Interviewer: The target is an archaeal HNH endonuclease, possibly just one domain of it.

Target sequence: MPYKDPEKRRENSRKYREDNKEEISRKRKEYVEKNKEKLDTYTKEYNASSSGKIVRANYTATHKEENKLYREKNKEKIKKQQHENYLKNREAVIKRTTKYHQEHREERKQWYSKYYQDIRLKVLARVDPNMKCAMCGCDDTRFLEVNHIKGGGNKEVQERRKESHTTSSNMILLIHTGKRDVKDLNLLCRACNSIDHLERVYGKTGLKVVWDKETTK

Starting binder sequence: GKSLDEQLDEVLEELESADEDDFYDLFDEAFTIFAEMIALFGGDIEEFEEYMAENHPDFFEHYEAYKKFEQ

Predicted starting complex, target first:
């Protein structure tokens, strides 16, 4: 049990850092001073490279683990400081934030809708850059939906529900964040999507959607 | 019950696959949790935002877009 005696662990860590504080800081400062121009040049070139992008992703993952370990090692100290900060600032912070939240409700709702729709359009374009229904050719983006080419949308939602709390079948934000690729997806308008579903259940229906571009002028 | 971190994690997990209506409600719910979390950082919004960027980068994108709207 690595945290069976957390207060003793915290004491040992604090003592080491205190006993060696000036030496650790001095060595770090010397290195940075000696290598400043080289480090600045290297960092700039590296950050622009493909390898730099991969290393930053790995650094973020490693840093997340280090933060988790730090919090576990210092749990009691952090808990005490958080409680003191909470009591000191709680009412003022909550009052200010809640007042702002209440004052702009309608504007905020309109903003959420617009923001989500902007993301939705970017996702539709990623699924199909032509932004057209694969069956009828409808190009009115208000009517387009993301569709599983081979079906299985319900199965995918059920699998996600086993691992998370979500009840939604919506993939828009998952695609936007890169957590879901688009390889097996296309776009169907709402009407064609409904017919596609019916035909998976009952077989061919004889129903057909016609997108008449001339009448939409 | 649940700690603030656990409450936030649950809301943000649901938000990952939210439709438009749920997105509004879940983001608003996250915002109420933020008030309590900022208080834990002593009102240090920069420290809170660093925490969010490191631990919830996908949501932090939405949050930054919202901050620009506030201005």
């Amino acid at each position: 049990m690595p945290y069976k005696d957390p207060e003793k662990r915290r004491e040992n860590s604090r003592k080491y850092r205190e006993d060696n504080k000036e030496e650790i800081s001095r060595k770090r400062k010397e290195y940075v001073e000696k290598n400043k121009e080289k480090l600045d040049t290297y960092t700039k070139e590296y950050n622009a490279s493909s390898s730099g992008k991969i290393v930053r992703a790995n650094y973020t993952a490693t840093h997340k683990e280090e933060n988790k370990l730090y919090r576990e090692k210092n749990k009691e100290k952090i808990k005490k400081q958080q409680h003191e900060n909470y009591l000191k600032n709680r009412e003022a912070v909550i009052k200010r934030t809640t007042k702002y939240h209440q004052e702009h409700r309608e504007e905020r709702k309109q903003w959420y809708s617009k923001y989500y729709q902007d993301i939705r359009l970017k996702v539709l374009a990623r699924v199909d850059p032509n932004m057209k229904c694969a069956m009828c050719g409808c190009d009115d983006t208000r009517f387009l939906e993301v569709n599983h080419i081979k079906g299985g949308g319900n199965k995918e939602v059920q699998e996600r529900r086993k691992e998370s709390h979500t009840t939604s079948s919506n993939m828009i934000l998952l695609i936007h964040t890169g957590k879901r690729d688009v390889k097996d997806l296309n776009l169907l308008c709402r009407a064609c999507n409904s017919i596609d579903h019916l035909e998976r259940v009952y077989g061919k229906t004889g129903l057909k959607v016609v997108w008449d571009k001339e009448t939409t002028k | 019950g649940k700690s603030l971190d656990e409450q936030l994690d649950e809301v943000l997990e649901e938000l990952e696959s939210a439709d438009e209506d749920d997105f509004y409600d879940l983001f608003d719910e996250a915002f109420t949790i933020f008030a309590e979390m900022i208080a834990l950082f002593g009102g240090d919004i920069e420290e809170f935002e660093e925490y969010m960027a490191e631990n919830h980068p996908d949501f932090f994108e939405h949050y930054e877009a919202y901050k620009k709207f506030e201005q």

All structures and outcomes here are computed predictions, with no experimental check.

The starting binder, our template, takes isoleucine in place of Leu15, alanine in place of Ser17 and glutamate in place of Tyr66. Is the prediction a stronger binder, a weaker one or no change?

Designer: Much weaker, so the template stays. Leu15 only grazes the target's Leu173, but Ser17 hydrogen-bonds to its Thr166, and Tyr66 rests on its Arg108 and Trp111. Alanine lacks serine's hydroxyl, which may matter, though the design has no reliable pose to show it.

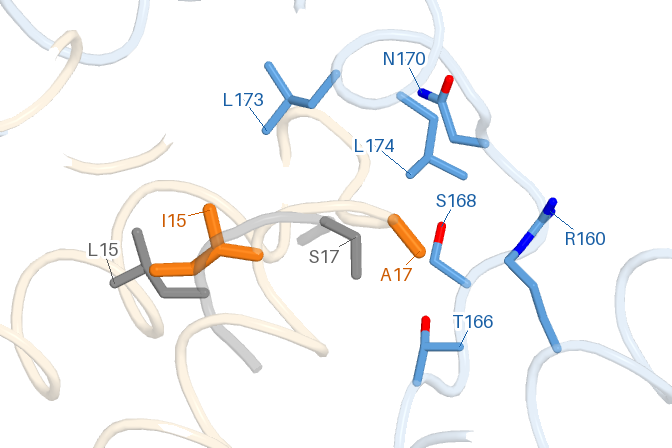
Alanine at binder position 17 and isoleucine at 15 near the target's Thr166, Ser168 and Leu173, with old side chains gray, new ones orange and target residues blue. In every panel, a dashed line is a polar contact in that particular model; the text goes by what most predictions agree on, which may be fewer bonds.

Interviewer: Could alanine in place of Phe31, leucine in place of Ala39, leucine in place of Gly43 and glutamate in place of Tyr66 weaken the interaction?

Designer: Yes, the predicted loss is large, and no convincing complex forms. The swaps remove rings that lie against the target's His101, Arg108 and Trp111, add bulk beside its Tyr86, and replace a flexible loop glycine. Any of these could contribute.

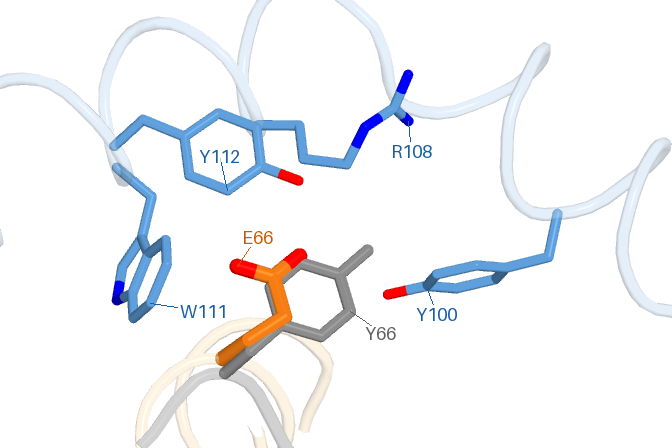
Glutamate at binder position 66 beside the target's Arg108, Trp111 and Tyr112.

Interviewer: How would binding shift with leucine in place of Glu13, serine in place of Ala18 and tryptophan in place of Ala35?

Designer: It would likely weaken. Position 13 now only brushes the target's Ser164, and position 18 loses its backbone hydrogen bond to the target's Tyr116. The bulky tryptophan meets the target's Thr97 and His101, where alanine met Ile94 and Thr97. The binder shifts, also breaking its hydrogen bonds to Thr166 and Ser113.

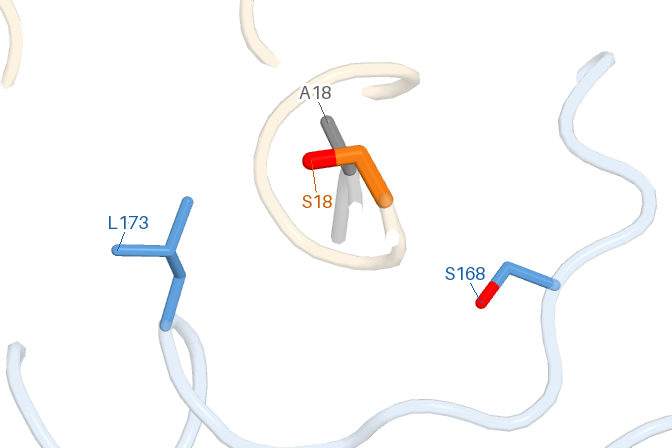
Serine at binder position 18 near the target's Ser168 and Leu173.

Interviewer: Do leucine in place of Glu13, phenylalanine in place of Ala18 and valine in place of Ala39 favor binding or disfavor it?

Designer: They strongly disfavor it in the prediction, leaving the placement uncertain. Glu13 normally touches the target's Ser164. A large ring might crowd the loop where Ala18 bonds to the target's Tyr116, while valine, facing its Tyr86, suits a helix less well than alanine.

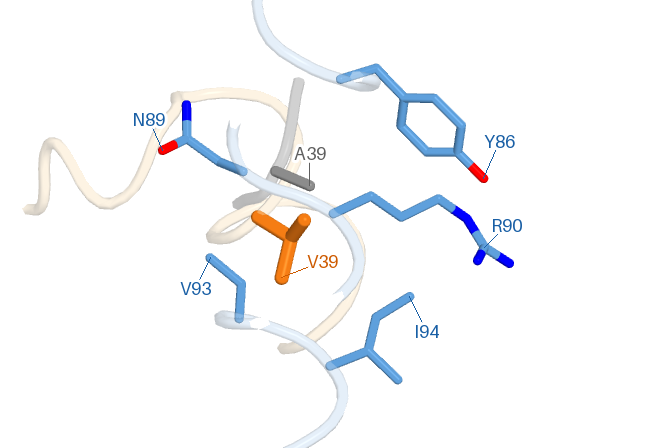
Valine at binder position 39 near the target's Tyr86, Arg90 and Val93.

Interviewer: With glutamine in place of Ser17, glutamine in place of Glu20 and valine in place of Phe41, is predicted binding increased, decreased or unchanged?

Designer: About unchanged, so the template stays. In a shifted pose, Gln17 trades serine's contacts for a hydrogen bond to the target's Arg160. Gln20 keeps the hydrogen bonds to the target's Ser113 and Gln117, suggesting that they need no negative charge. Position 41 has no steady contact either way.

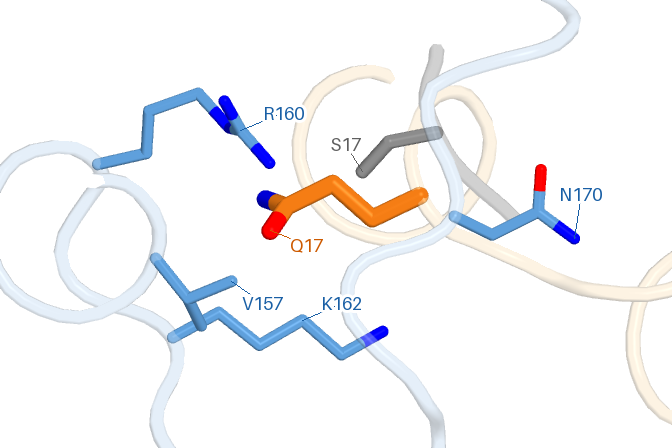
Glutamine at binder position 17 near the target's Arg160 and Asn170.

Interviewer: Do leucine in place of Phe23, leucine in place of Tyr24, methionine in place of Phe41 and aspartate in place of Asn55 hurt or help?

Designer: They are predicted to hurt badly, with no dependable pose. Phe23 nestles among the target's Tyr112, Tyr115, Tyr116 and Leu173, and Tyr24 lies on its Lys109 and Tyr112. Leucine may cover this aromatic surface poorly. The other two positions lack steady target contacts but could affect the fold.

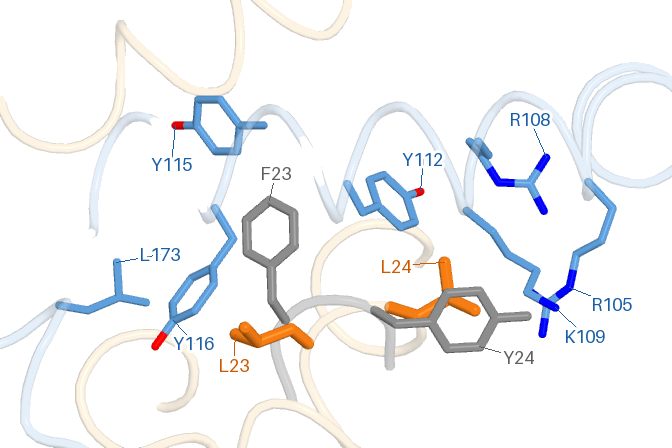
Leucines at binder positions 23 and 24 near the target's Lys109, Tyr112, Tyr115 and Tyr116.

Interviewer: Where would you sort valine in place of Glu13, tryptophan in place of Tyr24 and arginine in place of Tyr51: stronger, weaker or no change?

Designer: Far weaker, as modelled, and without a trustworthy pose. Tryptophan may be too broad for the spot by the target's Lys109 and Tyr112. But valine also alters the contact with its Ser164, and Tyr51, away from the interface, may support the binder's fold.

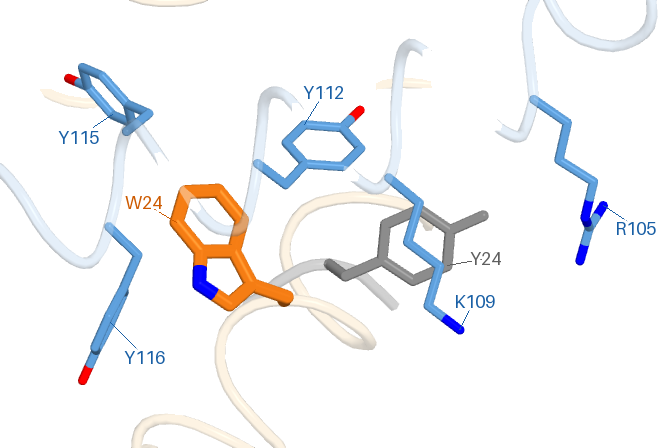
Tryptophan at binder position 24 beside the target's Lys109 and Tyr112.

Interviewer: Could alanine in place of Leu15, lysine in place of Glu16, alanine in place of Ser17 and lysine in place of Glu20 weaken the interaction?

Designer: Yes, probably severely, and the binder finds no clear position. Glu16 forms a salt bridge with the target's Lys179, which a lysine would be expected to repel. The side chains that hydrogen-bond to the target's Thr166, Ser113 and Gln117 are replaced too, so the blame can't be divided.

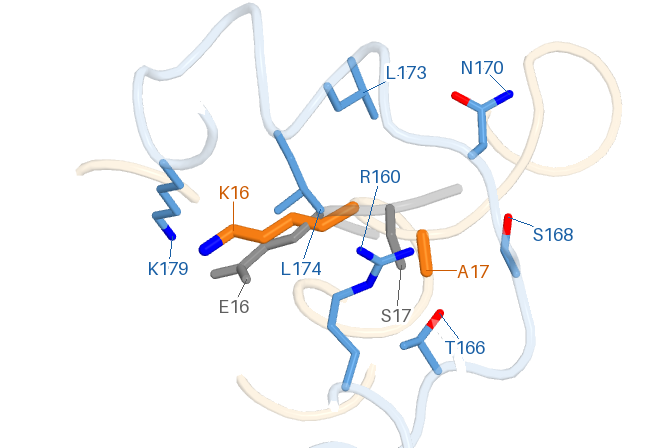
Lysine at binder position 16 and alanine at 17 near the target's Lys179, Thr166 and Leu174.

Interviewer: What would happen with leucine in place of Glu13, lysine in place of Leu15, tyrosine in place of Phe27 and tryptophan in place of Tyr66?

Designer: Binding would likely fall sharply. Phe27 lies against the target's Trp111 and Tyr112, and Tyr66 against its Arg108 and Trp111. An extra hydroxyl or a larger ring might fit poorly there, but with no credible pose and two further swaps, that is conjecture.

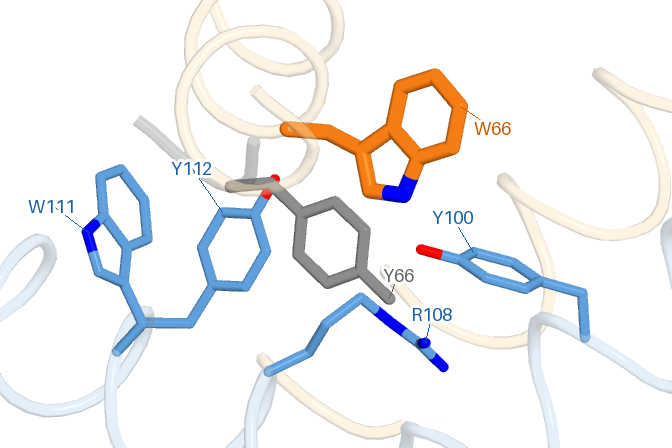
Tryptophan at binder position 66 near the target's Arg108, Trp111 and Tyr112.

Interviewer: Do phenylalanine in place of Tyr24, methionine in place of Phe69 and arginine in place of Glu70 favor binding or disfavor it?

Designer: The prediction favors them, and this design becomes the template. As the pose shifts, Phe24 keeps the target's Lys109 and Tyr112 and adds its Arg105 and Arg108. A plain ring may suit the hydrocarbon stems of those basic residues. Met69 holds the target's Trp111 but loses Glu107, position 70 stays on its Tyr100, and Tyr66 gains a hydrogen bond to its His101. No swap can take sole credit.

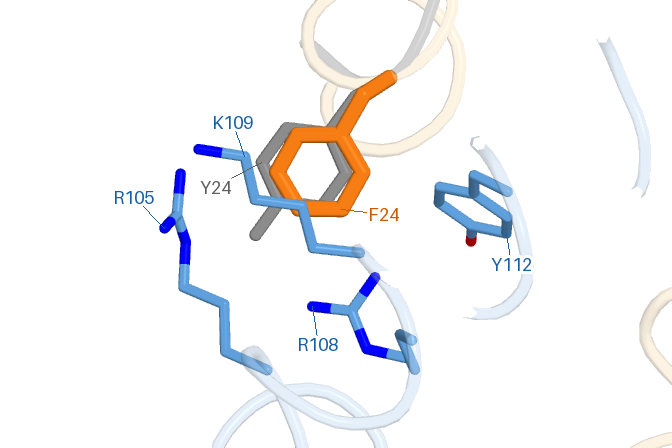
Phenylalanine at binder position 24 among the target's Arg105, Arg108, Lys109 and Tyr112.

Interviewer: How would you classify predicted binding with proline in place of Glu13, valine in place of Phe24 and leucine in place of Phe31?

Designer: Greatly decreased, with the pose unresolved. In this template, Glu13 hydrogen-bonds to the target's His165. Proline cannot offer that side-chain bond and tends to disrupt helices. Valine probably cannot span Phe24's patch, and leucine removes the ring lying on the target's Thr98 and His101.

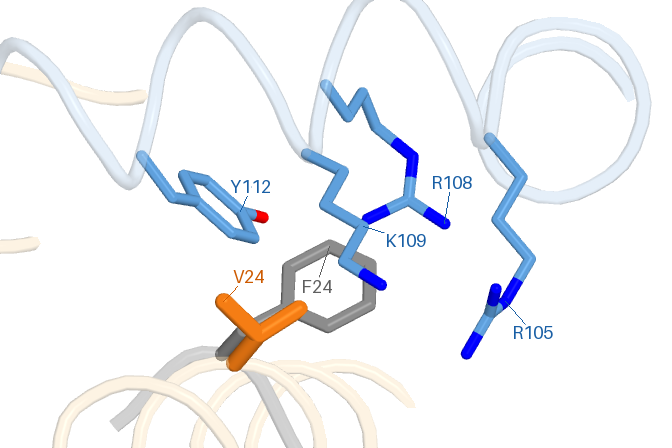
Valine at binder position 24 near the target's Arg105, Arg108, Lys109 and Tyr112.

Interviewer: Would aspartate in place of Phe23, leucine in place of Phe27, serine in place of Ala39 and glutamine in place of Arg70 hurt or help?

Designer: They are expected to hurt greatly, and no firm pose emerges. I suspect aspartate, which puts a charge where a ring meets the target's Tyr115, Tyr116 and Leu173. However, the other swaps also alter contacts with the target's Tyr112, Val93 and Tyr100.

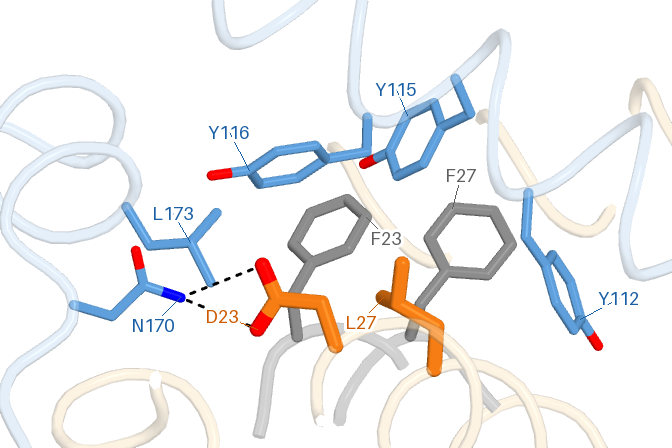
Aspartate at binder position 23 and leucine at 27 near the target's Tyr112, Tyr115, Tyr116 and Leu173.

Interviewer: Take leucine in place of Glu10, isoleucine in place of Thr32, leucine in place of Ala39 and phenylalanine in place of Met69. Stronger, weaker or no change?

Designer: A stronger binder is predicted, and all four carry into the template. Ile32 reaches the target's Ile94, where threonine had no steady contact. Leu39 meets its Tyr86, Asn89 and Val93, where alanine met Arg90 and Val93, and Phe69 regains its Glu107. The added nonpolar packing plausibly outweighs losing Glu10's salt bridge to the target's Arg17 and the hydrogen bonds to its His101. Leu39's earlier poor showing may therefore reflect its companions or template.

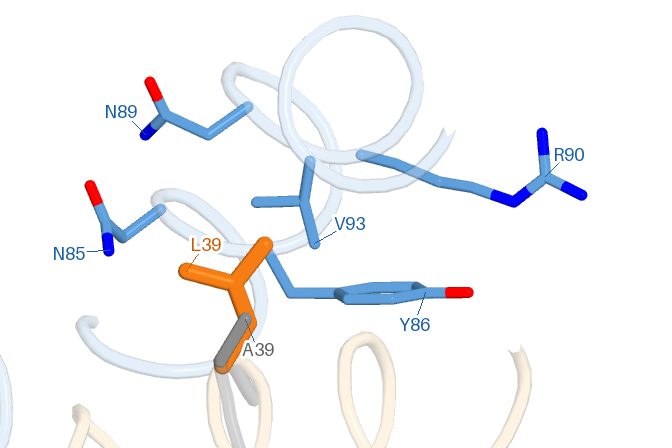
Leucine at binder position 39 beside the target's Tyr86, Asn89 and Val93.

Interviewer: Could proline in place of Glu20, asparagine in place of Leu39 and glutamate in place of Asp58 weaken the interaction?

Designer: Yes, they likely do. Pro20 still touches the target's Tyr116 but loses the hydrogen bonds to its Ser113 and Gln117. Glu58 keeps its charge yet loses the salt bridge to the target's Lys179, so length may matter. Asn39 gains a hydrogen bond to the backbone of the target's Tyr86, apparently too little to compensate.

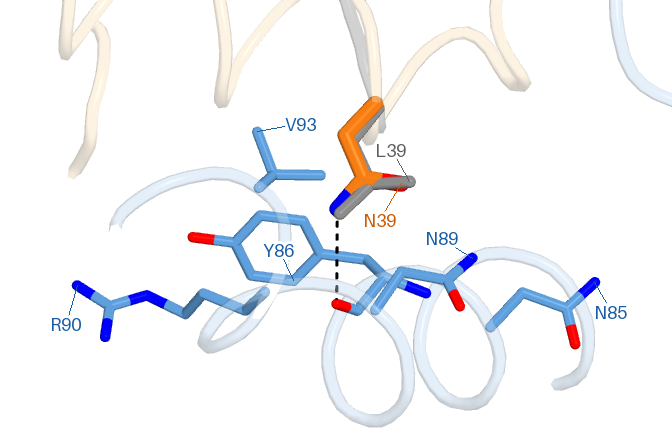
Asparagine at binder position 39 near the target's Tyr86 and Val93.

Interviewer: How would binding respond to phenylalanine in place of Glu16, alanine in place of Ile32 and aspartate in place of Glu46?

Designer: It would probably weaken a great deal, with no settled pose. Phenylalanine cannot form Glu16's salt bridge to the target's Lys179, and alanine is likely too short to reach its Ile94. Glu46 has no steady target contact to lose.

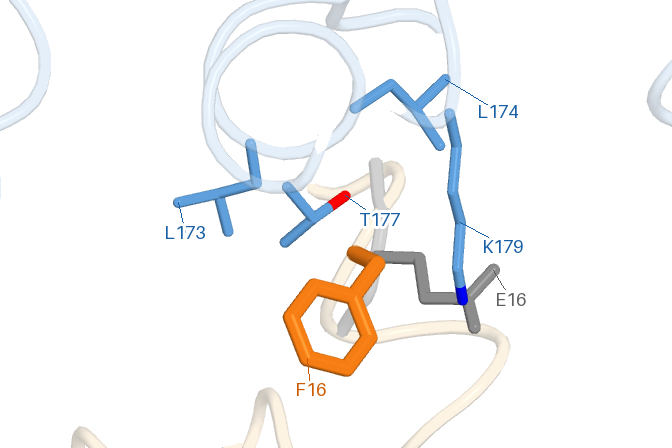
Phenylalanine at binder position 16 near the target's Leu174 and Lys179.

Interviewer: Do asparagine in place of Asp28, glutamine in place of Glu36 and glutamate in place of Tyr66 favor binding or disfavor it?

Designer: They are predicted to favor it, giving a new template. Asn28 trades a salt bridge with the target's Arg108 for a hydrogen bond. Gln36 stays against the target's Tyr86 and Ile94 but loses the hydrogen bond to Tyr86 and the salt bridge to Arg90. Glu66 touches the target's Trp111 and Tyr112 as tyrosine did, and Phe69 picks up its Arg108. These contacts don't readily explain the gain, but Glu66, present in two earlier poor designs, is evidently acceptable here.

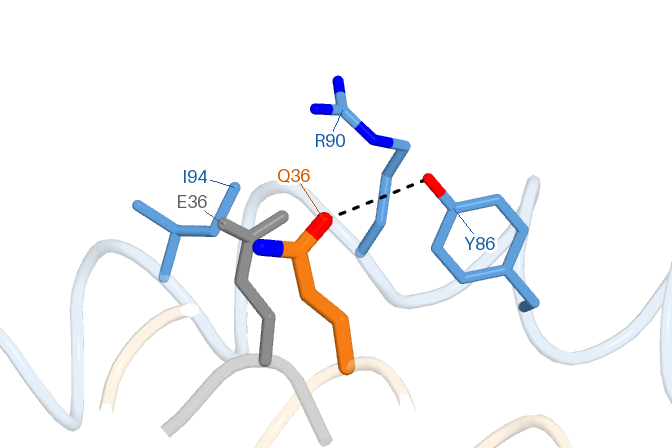
Glutamine at binder position 36 beside the target's Tyr86, Arg90 and Ile94.

Interviewer: With glutamate in place of Asp19, valine in place of Glu20 and leucine in place of His62, is predicted binding increased, decreased or unchanged?

Designer: Sharply decreased. Position 19 loses its light touch on the target, and Val20 loses hold of the target's Ser113, Tyr116 and Gln117. Leu62 lies on the target's Trp111 and Tyr115 but cannot hydrogen-bond to Tyr115 as histidine does. The binder shifts and Phe23 slips off both Tyr112 and Tyr115, suggesting that the polar contacts help position it.

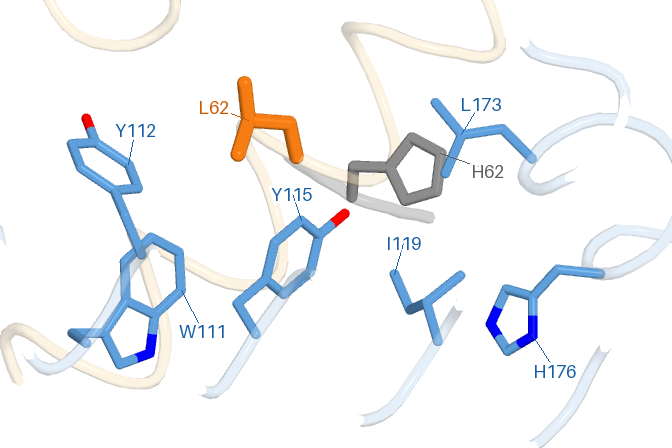
Leucine at binder position 62 near the target's Trp111 and Tyr115.

Interviewer: Do isoleucine in place of Leu40, tyrosine in place of Asp58 and tyrosine in place of Phe69 hurt or help?

Designer: They hurt, according to the prediction, and are dropped. Ile40 keeps the contact with the target's Tyr86. Tyr69 hydrogen-bonds to the target's Glu107 but leaves its Arg108, and Tyr58 forfeits the salt bridge to its Lys179. That loss may outweigh Glu66's new bonds to the target's Arg108 and Tyr112.

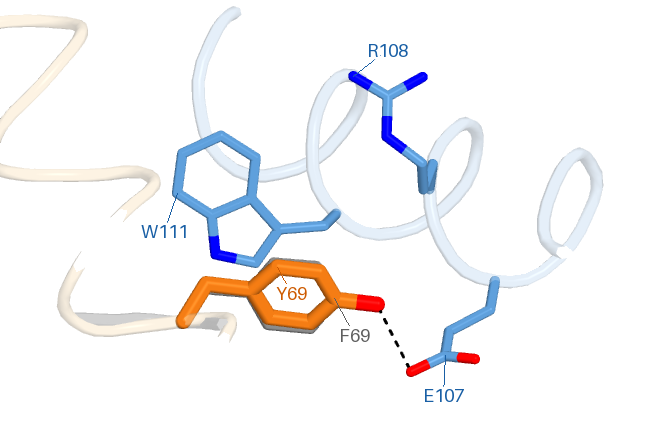
Tyrosine at binder position 69 near the target's Glu107, Arg108 and Trp111.

Interviewer: Which design is best overall?

Designer: The template carrying Leu10, Phe24, Asn28, Ile32, Gln36, Leu39, Glu66 and Arg70, with Phe69 restored. It is predicted to bind far better than the starting binder, with a confidently modelled interface.

Its sequence: GKSLDEQLDLVLEELESADEDDFFDLFNEAFIIFAQMILLFGGDIEEFEEYMAENHPDFFEHYEAEKKFRQ

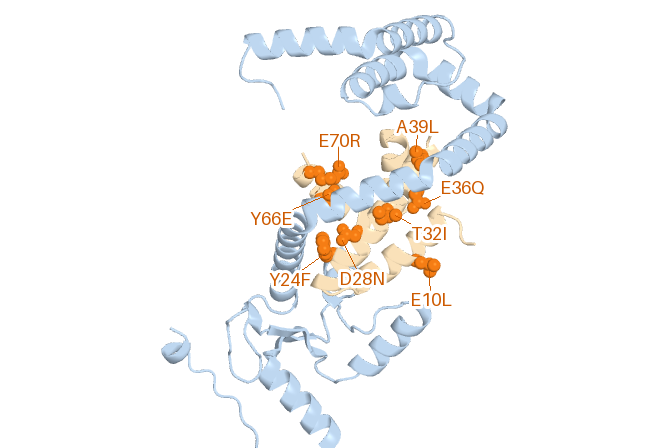
The whole final complex, with the target pale blue, the binder pale orange and side chains that differ from the start as orange spheres.

Interviewer: What does this target want from a binder?

Designer: The predictions favor a largely aromatic center, though swaps always came in groups, so each preference is an inference. The binder's Phe23, Phe24 and Phe27 cover the target's Tyr112, Tyr115, Tyr116 and nearby basic side chains, while Phe69 lies on its Trp111. Further along the second helix, they favor nonpolar Ile32 and Leu39 against the target's Ile94, Val93 and Tyr86. Neutral amides are acceptable at binder positions 28 and 36.

Around that center, they favor glutamate or glutamine at 20 for the target's Ser113 and Gln117, histidine at 62 for its Tyr115, and Glu16 and Asp58 for its Lys179. They argue against shrinking the rings at 23, 24 and 27, putting tryptophan at 24 or 35, replacing Ala18 or Glu13, and giving up the hydrogen bonds at 20 or the salt bridges to Lys179.